# Mutating a nanobody against a Bacteroidota HPt domain

The starting design is a nanobody that sits against a mostly helical face of an HPt domain-containing protein from Bacteroidota, held chiefly by CDR2 and CDR3. Nothing here has been made or tested: structures and outcomes alike are computed.

Target: MVKNNKYCNLNKLITMLDGDMPSVKEMVIEFFDTIPAYFEEAVTAYEAGDLQRLKGVLHKLKGSIGLIANDQVAAEIVTLHSSVGTDTEKIKTGMESLKHWYPVLCEELKSEMNTL

Starting nanobody: QVQLQESGGGLVQAGGSLRLSCAASGRTSSLYTMGWFRQAPGKEREFVAAIWLRISFRKYVDSVKGRFTISRDNSKNTVYLEMNSLKPEDTAVYYCGAIDDMGLQITNPDEIDYWGQGTQVTVSS

The two are predicted to dock like this:
Amino acid sequence: MVKNNKYCNLNKLITMLDGDMPSVKEMVIEFFDTIPAYFEEAVTAYEAGDLQRLKGVLHKLKGSIGLIANDQVAAEIVTLHSSVGTDTEKIKTGMESLKHWYPVLCEELKSEMNTL
Amino acid sequence: QVQLQESGGGLVQAGGSLRLSCAASGRTSSLYTMGWFRQAPGKEREFVAAIWLRISFRKYVDSVKGRFTISRDNSKNTVYLEMNSLKPEDTAVYYCGAIDDMGLQITNPDEIDYWGQGTQVTVSS
């Protein structure tokens, strides 16, 4: 079975955990227990115009997604986080992008978890 | 909302041992990873060891492997660094750091959510 992920890349997480694959699996499970709520909070805060709340939850997403996503997605969420309060157009574009790639990332991560 | 307090530093002869403690208080239930960093005079703060609080994984910088052990109290609010076979190059201020929620990049000082105030370790030759 060969799978070409658009967004998911576990290499950084695997390296952080020194190649300990049982620990990688435990962390992916923790991701699914936690990150969907942060995604929903980011969308809710953005729609409410609550920039302080948005920046706070994006900080959490940046840290976690940065270890499981490819470099492009990791850079996009860094830019989105830094744009809060400074660049309304980048916030809008970044949130549209986040809503697009996030569900695909989650499906790819589920597929990766089945091989862990 | 989390406070970290280090203790256990001091002066010790080369080859000696010390045990550092880091007590966490406040909203500690959100903490995911805790670790130790050190900063020698004129140098940047560097990673020493980390423990993931929700899984059985620990990580060490290569220069301390086999000499230092990170552990935690069963109460889960205190993390320890047992330092054995100490060398003059281990002399530094040792800081406790913590990451809450799914922030996983404990080895990067820029990603630490909470810092303690530090405890001095001095190893004389």

Numbering is sequential along each chain. The binder's CDR2 covers the target's Met16, Leu17, Asp18, Asp20, Ser23, Glu26 and Met27, while CDR3 reaches residues including Glu30, Phe31, Tyr38, Lys60 and Leu67. Mutations are always in the binder, and "the parent" is the best design so far.

## Round 1: position 32

Asparagine in place of Tyr32 is predicted to be affinity-neutral. The CDR1 tyrosine rests on the target's Met27 and Glu30, while asparagine makes no lasting contact, so that packing seems dispensable. The parent stays.

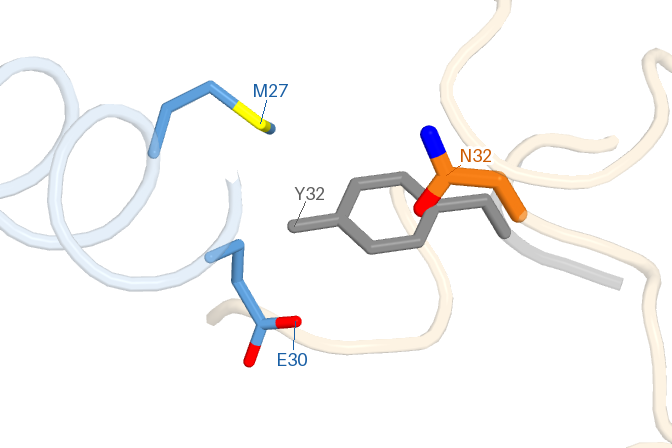
Asparagine in place of Tyr32 near Met27 and Glu30, with the old side chain gray, the new one orange and target residues blue. Each close-up shows one of several predicted models, with close polar atoms joined by dashes; the discussion ignores those that don't recur across predictions.

## Round 2: positions 55 and 59

Leucine in place of Ile55, with asparagine in place of Lys59, produces a predicted loss in binding. Leucine keeps isoleucine's contacts with the target's Glu26 and Met27. Asparagine gives up lysine's salt bridge to Asp18, plus its packing and backbone hydrogen bond at Met16. That is the likelier cost, though the pair isn't separated. Neither is kept.

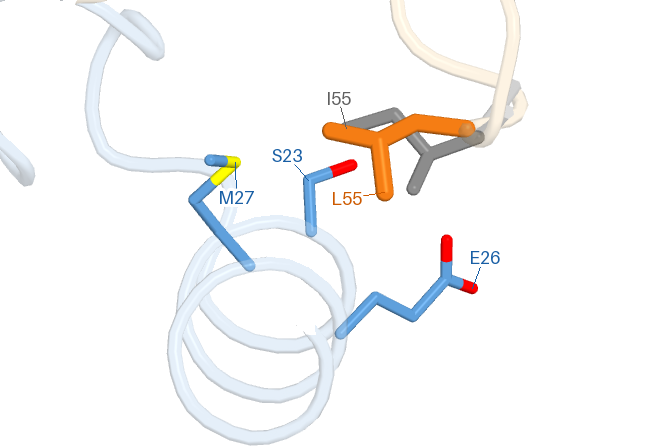
Leucine in place of Ile55, with the target's Ser23, Glu26 and Met27.

## Round 3: positions 56 and 105

Asparagine in place of Ser56 and lysine in place of Gln105 likely make the binder neither tighter nor looser. Serine only grazes the target's Glu26, whereas asparagine forms backbone-mediated hydrogen bonds with it and Ser23. Lysine loses glutamine's contact with the target's Leu67. Gains and losses may cancel, and the parent stands.

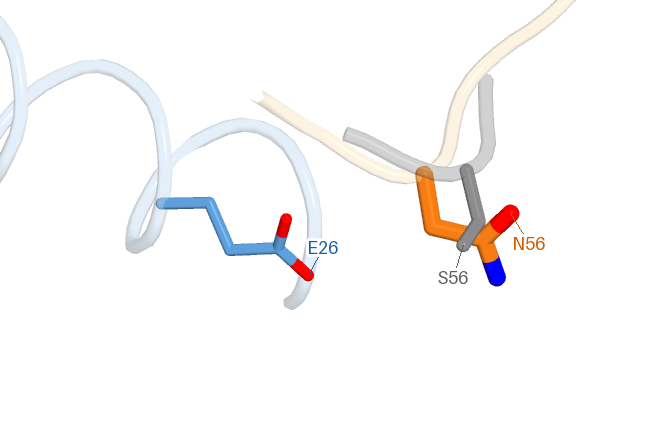
Asparagine in place of Ser56, beside the target's Glu26.

## Round 4: positions 57 and 105

With leucine in place of Phe57 and asparagine in place of Gln105, predicted affinity decreases. The ring spans the target's Leu17, Asp18, Asp20 and Ser23, but leucine misses both aspartates. The shorter asparagine only brushes Leu67 and Met16. Either loss of coverage could matter, and both mutations are dropped.

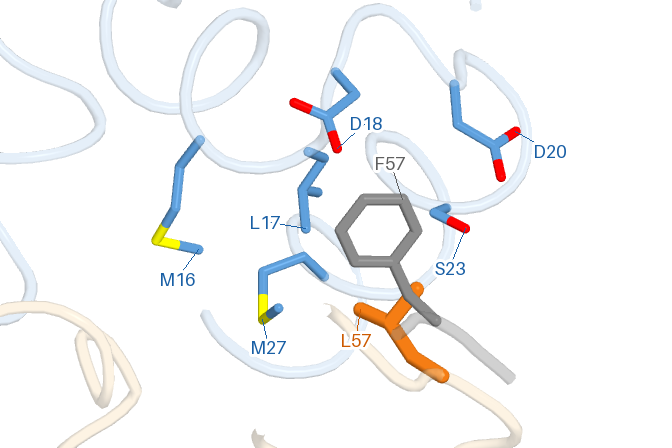
Leucine in place of Phe57, with target residues including Leu17, Asp18, Asp20 and Ser23.

## Round 5: position 102

Arginine in place of Met102 gives the stronger binder in the prediction. Methionine lies against the target's Glu30, Phe31, Thr34 and Ile35. Arginine keeps Phe31, forms a salt bridge with Glu30 and hydrogen-bonds to Thr34. A long chain with a positive tip plausibly suits a greasy patch bordered by an acid. Elsewhere, the binder's Ile55 gains contact with Leu17, and Ser56 hydrogen-bonds to Glu26. This becomes the parent.

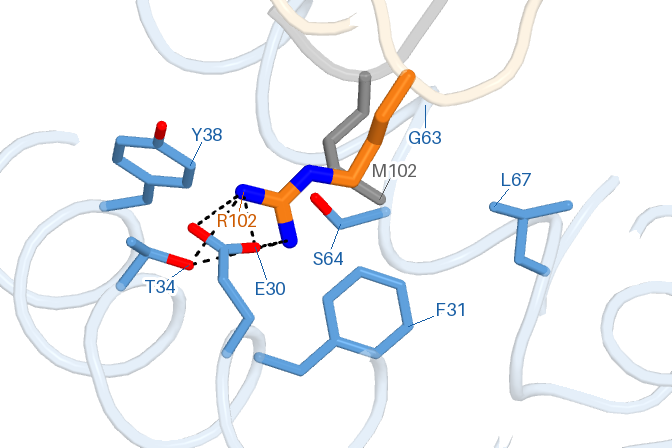
Arginine in place of Met102 near the target's Glu30, Phe31 and Thr34, with the old binder overlaid on the new pose.

## Round 6: position 103

Threonine in place of Gly103 is predicted to reduce affinity. It packs against the target's Gly63, which glycine hardly reaches, but the binder's Tyr32 loses a hydrogen bond to Tyr38 and Trp52 leaves Leu17. Perhaps a side chain here nudges the loops out of place. Glycine stays.

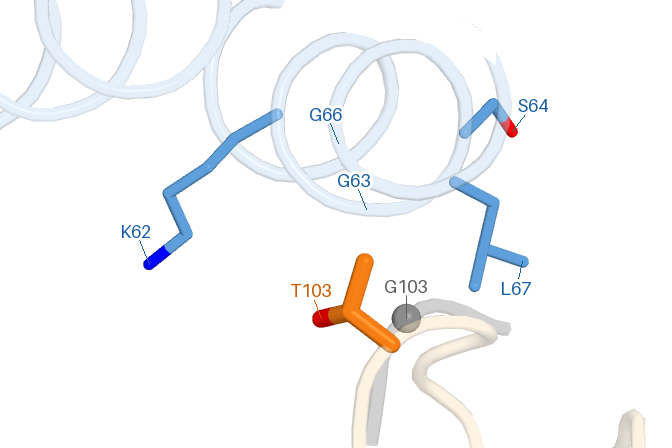
Threonine in place of Gly103, with the target's Gly63, Ser64 and Leu67.

## Round 7: positions 56 and 113

Introduced together, threonine in place of Ser56 and asparagine in place of Asp113 produce a predicted gain in binding. Threonine keeps serine's hydrogen bonds to the target's Glu26 and adds packing there, presumably through its extra methyl. Position 113 has no stable contact before or after, but removing a negative charge could help near an acidic surface. The credit can't be divided, and both carry forward.

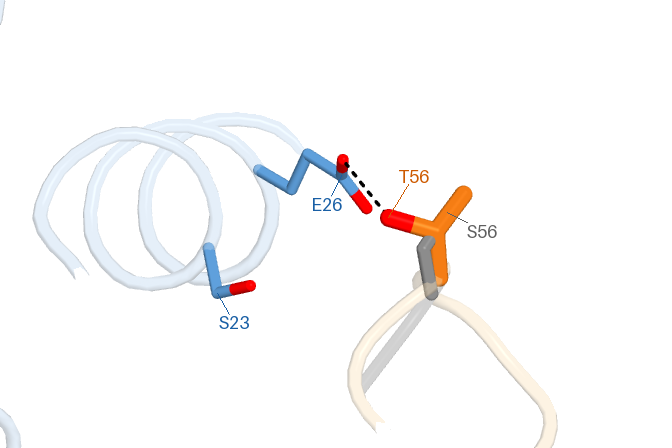
Threonine in place of Ser56, with the target's Ser23 and Glu26.

## Round 8: positions 57 and 104

Lysine in place of Phe57 and phenylalanine in place of Leu104 likely make a much looser binder. Lysine still touches the target's Leu17 and Ser23, and adds salt bridges to Asp18 and Asp20. Position 104 trades a glancing contact with Met16 for packing on Leu67. These contacts don't explain the drop, though exposed salt bridges may be poor compensation for an aromatic ring. The parent stays.

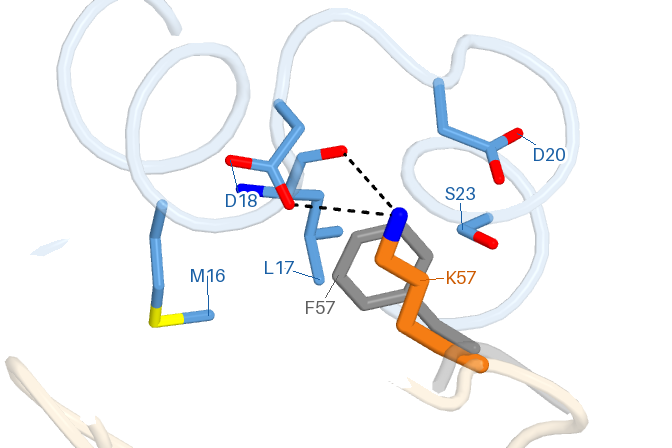
Lysine in place of Phe57, with the target's Leu17, Asp18, Asp20 and Ser23.

## Round 9: position 54

With methionine in place of Arg54, predicted affinity falls sharply. In the parent, arginine packs against the target's Glu30 and forms a salt bridge with it. The variant docks differently, with methionine over by Tyr38, His59, Lys60 and Gly63, suggesting that the charge pair helps set the pose. Arginine stays.

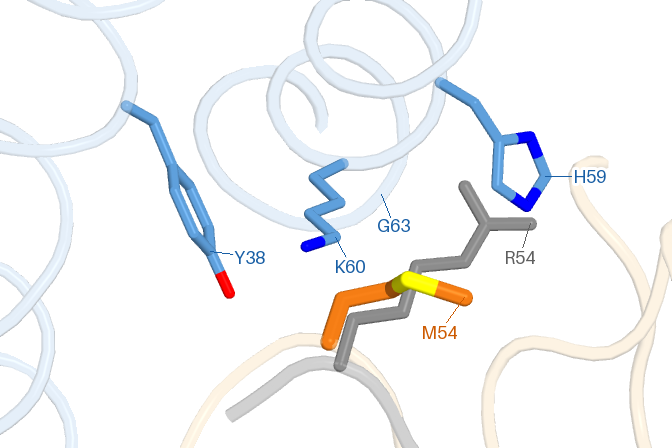
Methionine in place of Arg54 near the target's Tyr38, His59, Lys60 and Gly63, with the old binder overlaid on the new pose.

## Round 10: positions 59 and 103

The variant with valine in place of Lys59 and leucine in place of Gly103 is modelled as the weaker binder. Valine scarcely reaches the target's Asp18 and cannot keep the salt bridge. Leucine adds packing on Gly63, Gly66 and Leu67. Both positions have featured in earlier setbacks, so either could be responsible. Neither mutation is kept.

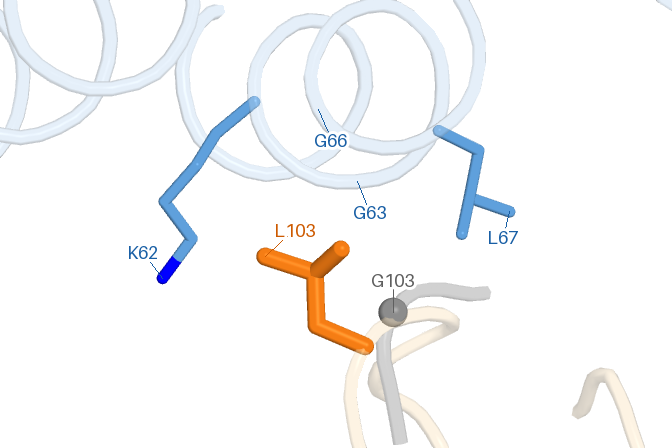
Leucine in place of Gly103, with the target's Gly63, Gly66 and Leu67.

## Round 11: positions 55 and 104

Phenylalanine in place of Ile55, with methionine in place of Leu104, is predicted to reduce affinity greatly. Isoleucine touches the target's Leu17, Glu26 and Met27; the ring exchanges Leu17 for Glu30. The neighbouring Thr56 loses its hydrogen bonds to Glu26, and Arg54 its packing on Glu30, which suggests crowding. Methionine loses leucine's faint touch on Met16 and may share the blame. Both are discarded.

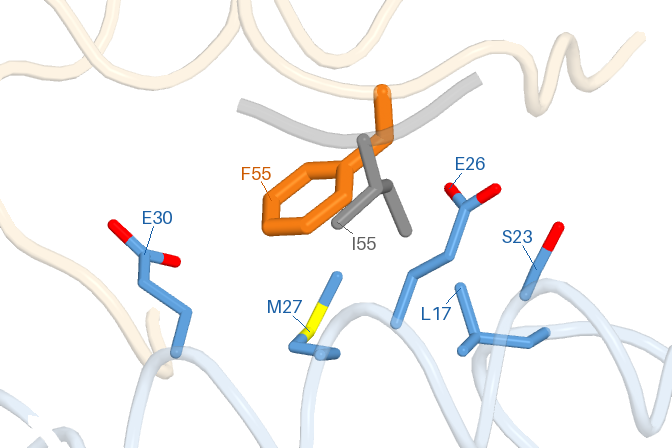
Phenylalanine in place of Ile55, with the target's Leu17, Glu26, Met27 and Glu30.

## Round 12: position 55

Glutamine in place of Ile55 produces a computed loss in binding. It keeps the target's Met27 and hydrogen-bonds to Glu30, but lets go of Leu17 and Glu26. A polar amide seems a poor substitute for compact hydrophobic packing here, so isoleucine stays.

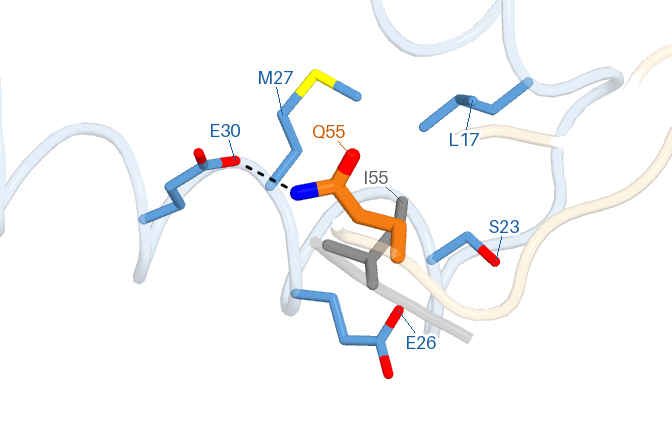
Glutamine in place of Ile55, with the target's Leu17, Glu26, Met27 and Glu30.

## Round 13: position 54

Tyrosine in place of Arg54 likely makes the binder looser. The salt bridge to the target's Glu30 goes and the pose shifts, putting tyrosine against Tyr38, His59 and Lys60. Its new hydrogen bonds apparently don't compensate, and the binder's Ile55 comes away from Leu17 and Glu26. The parent is unchanged.

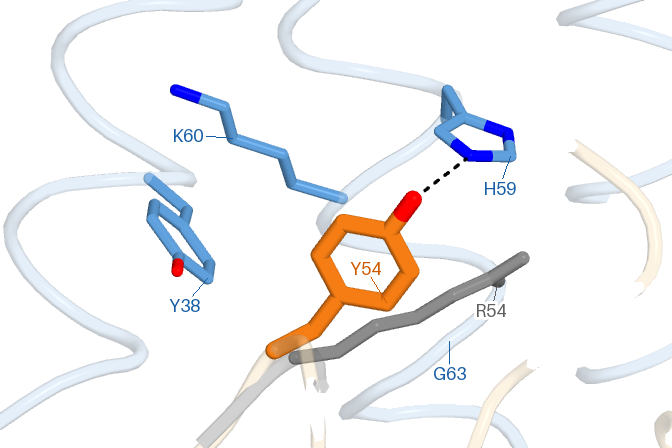
Tyrosine in place of Arg54 near the target's Tyr38, His59 and Lys60, with the old binder overlaid on the new pose.

## Round 14: position 56

With histidine in place of Thr56, predicted affinity roughly matches the parent's. Histidine retains the packing and backbone-mediated hydrogen bond with the target's Glu26 and adds a similar bond with Ser23. It lacks threonine's side-chain hydrogen bond, which therefore seems replaceable. Threonine stays.

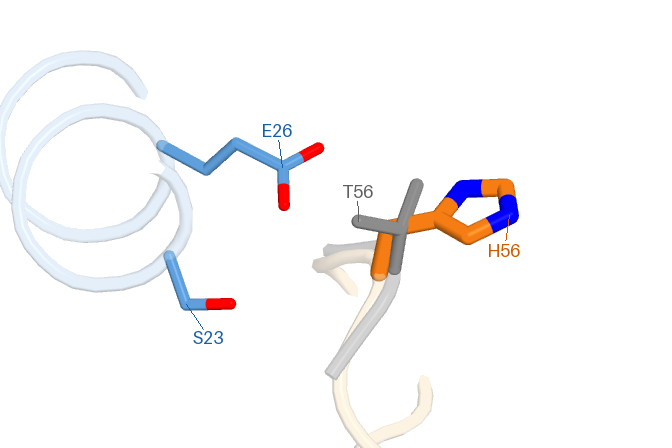
Histidine in place of Thr56, with the target's Ser23 and Glu26.

## Round 15: position 54

Leucine in place of Arg54 yields the weaker binder in the model. Again the pairing with the target's Glu30 disappears and the nanobody docks differently, with leucine by Tyr38, Lys60 and Gly63. All three uncharged replacements move the pose, which points to arginine as an anchor. It is retained.

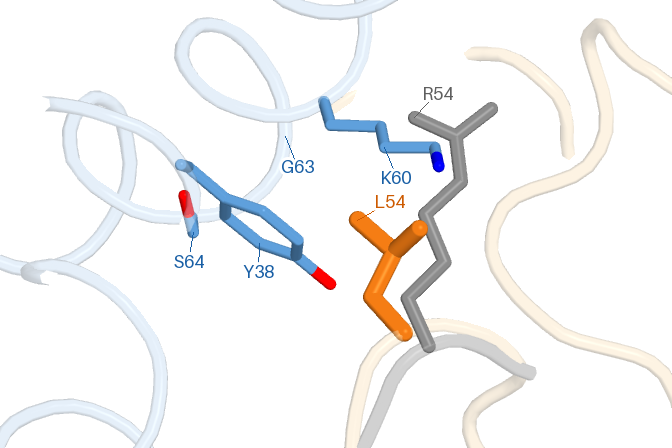
Leucine in place of Arg54 near the target's Tyr38, Lys60 and Gly63, with the old binder overlaid on the new pose.

## The resulting design

The best design comes from round 7, with threonine in place of Ser56, arginine in place of Met102 and asparagine in place of Asp113. It is predicted to bind far better than the start, with moderate confidence in the modelled interface.

Final nanobody: QVQLQESGGGLVQAGGSLRLSCAASGRTSSLYTMGWFRQAPGKEREFVAAIWLRITFRKYVDSVKGRFTISRDNSKNTVYLEMNSLKPEDTAVYYCGAIDDRGLQITNPDEINYWGQGTQVTVSS

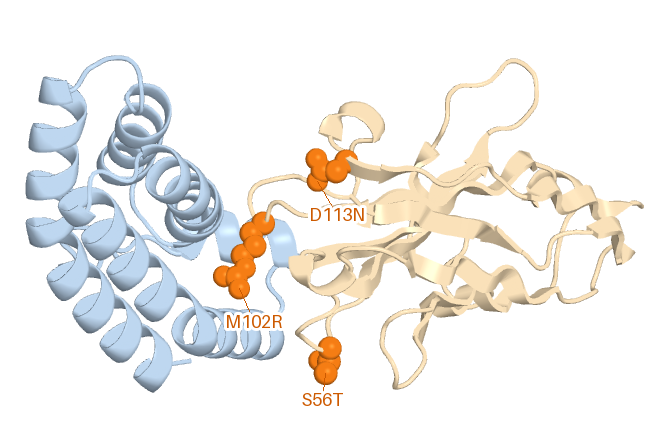
The whole final complex, with the target pale blue, the binder pale orange and side chains that differ from the start as orange spheres.

## What this target wants

The predictions favor long, positive side chains facing the target's acids: the binder's Arg54 and Arg102 at Glu30, and probably Lys59 at Asp18. In the final model, Arg102 also packs against the target's Phe31, Ser64 and Leu67.

Around the target's Leu17 they favor hydrophobic cover from Trp52, a compact Ile55 and an aromatic Phe57, though Phe57 is only ever changed alongside another residue. At binder position 56, threonine and histidine serve about equally against Glu26.

They disfavor uncharged residues at binder position 54, polar or possibly bulky ones at 55, and the side chains tried at Gly103. Extra contacts alone are no guide, since several variants add them and still lose predicted affinity.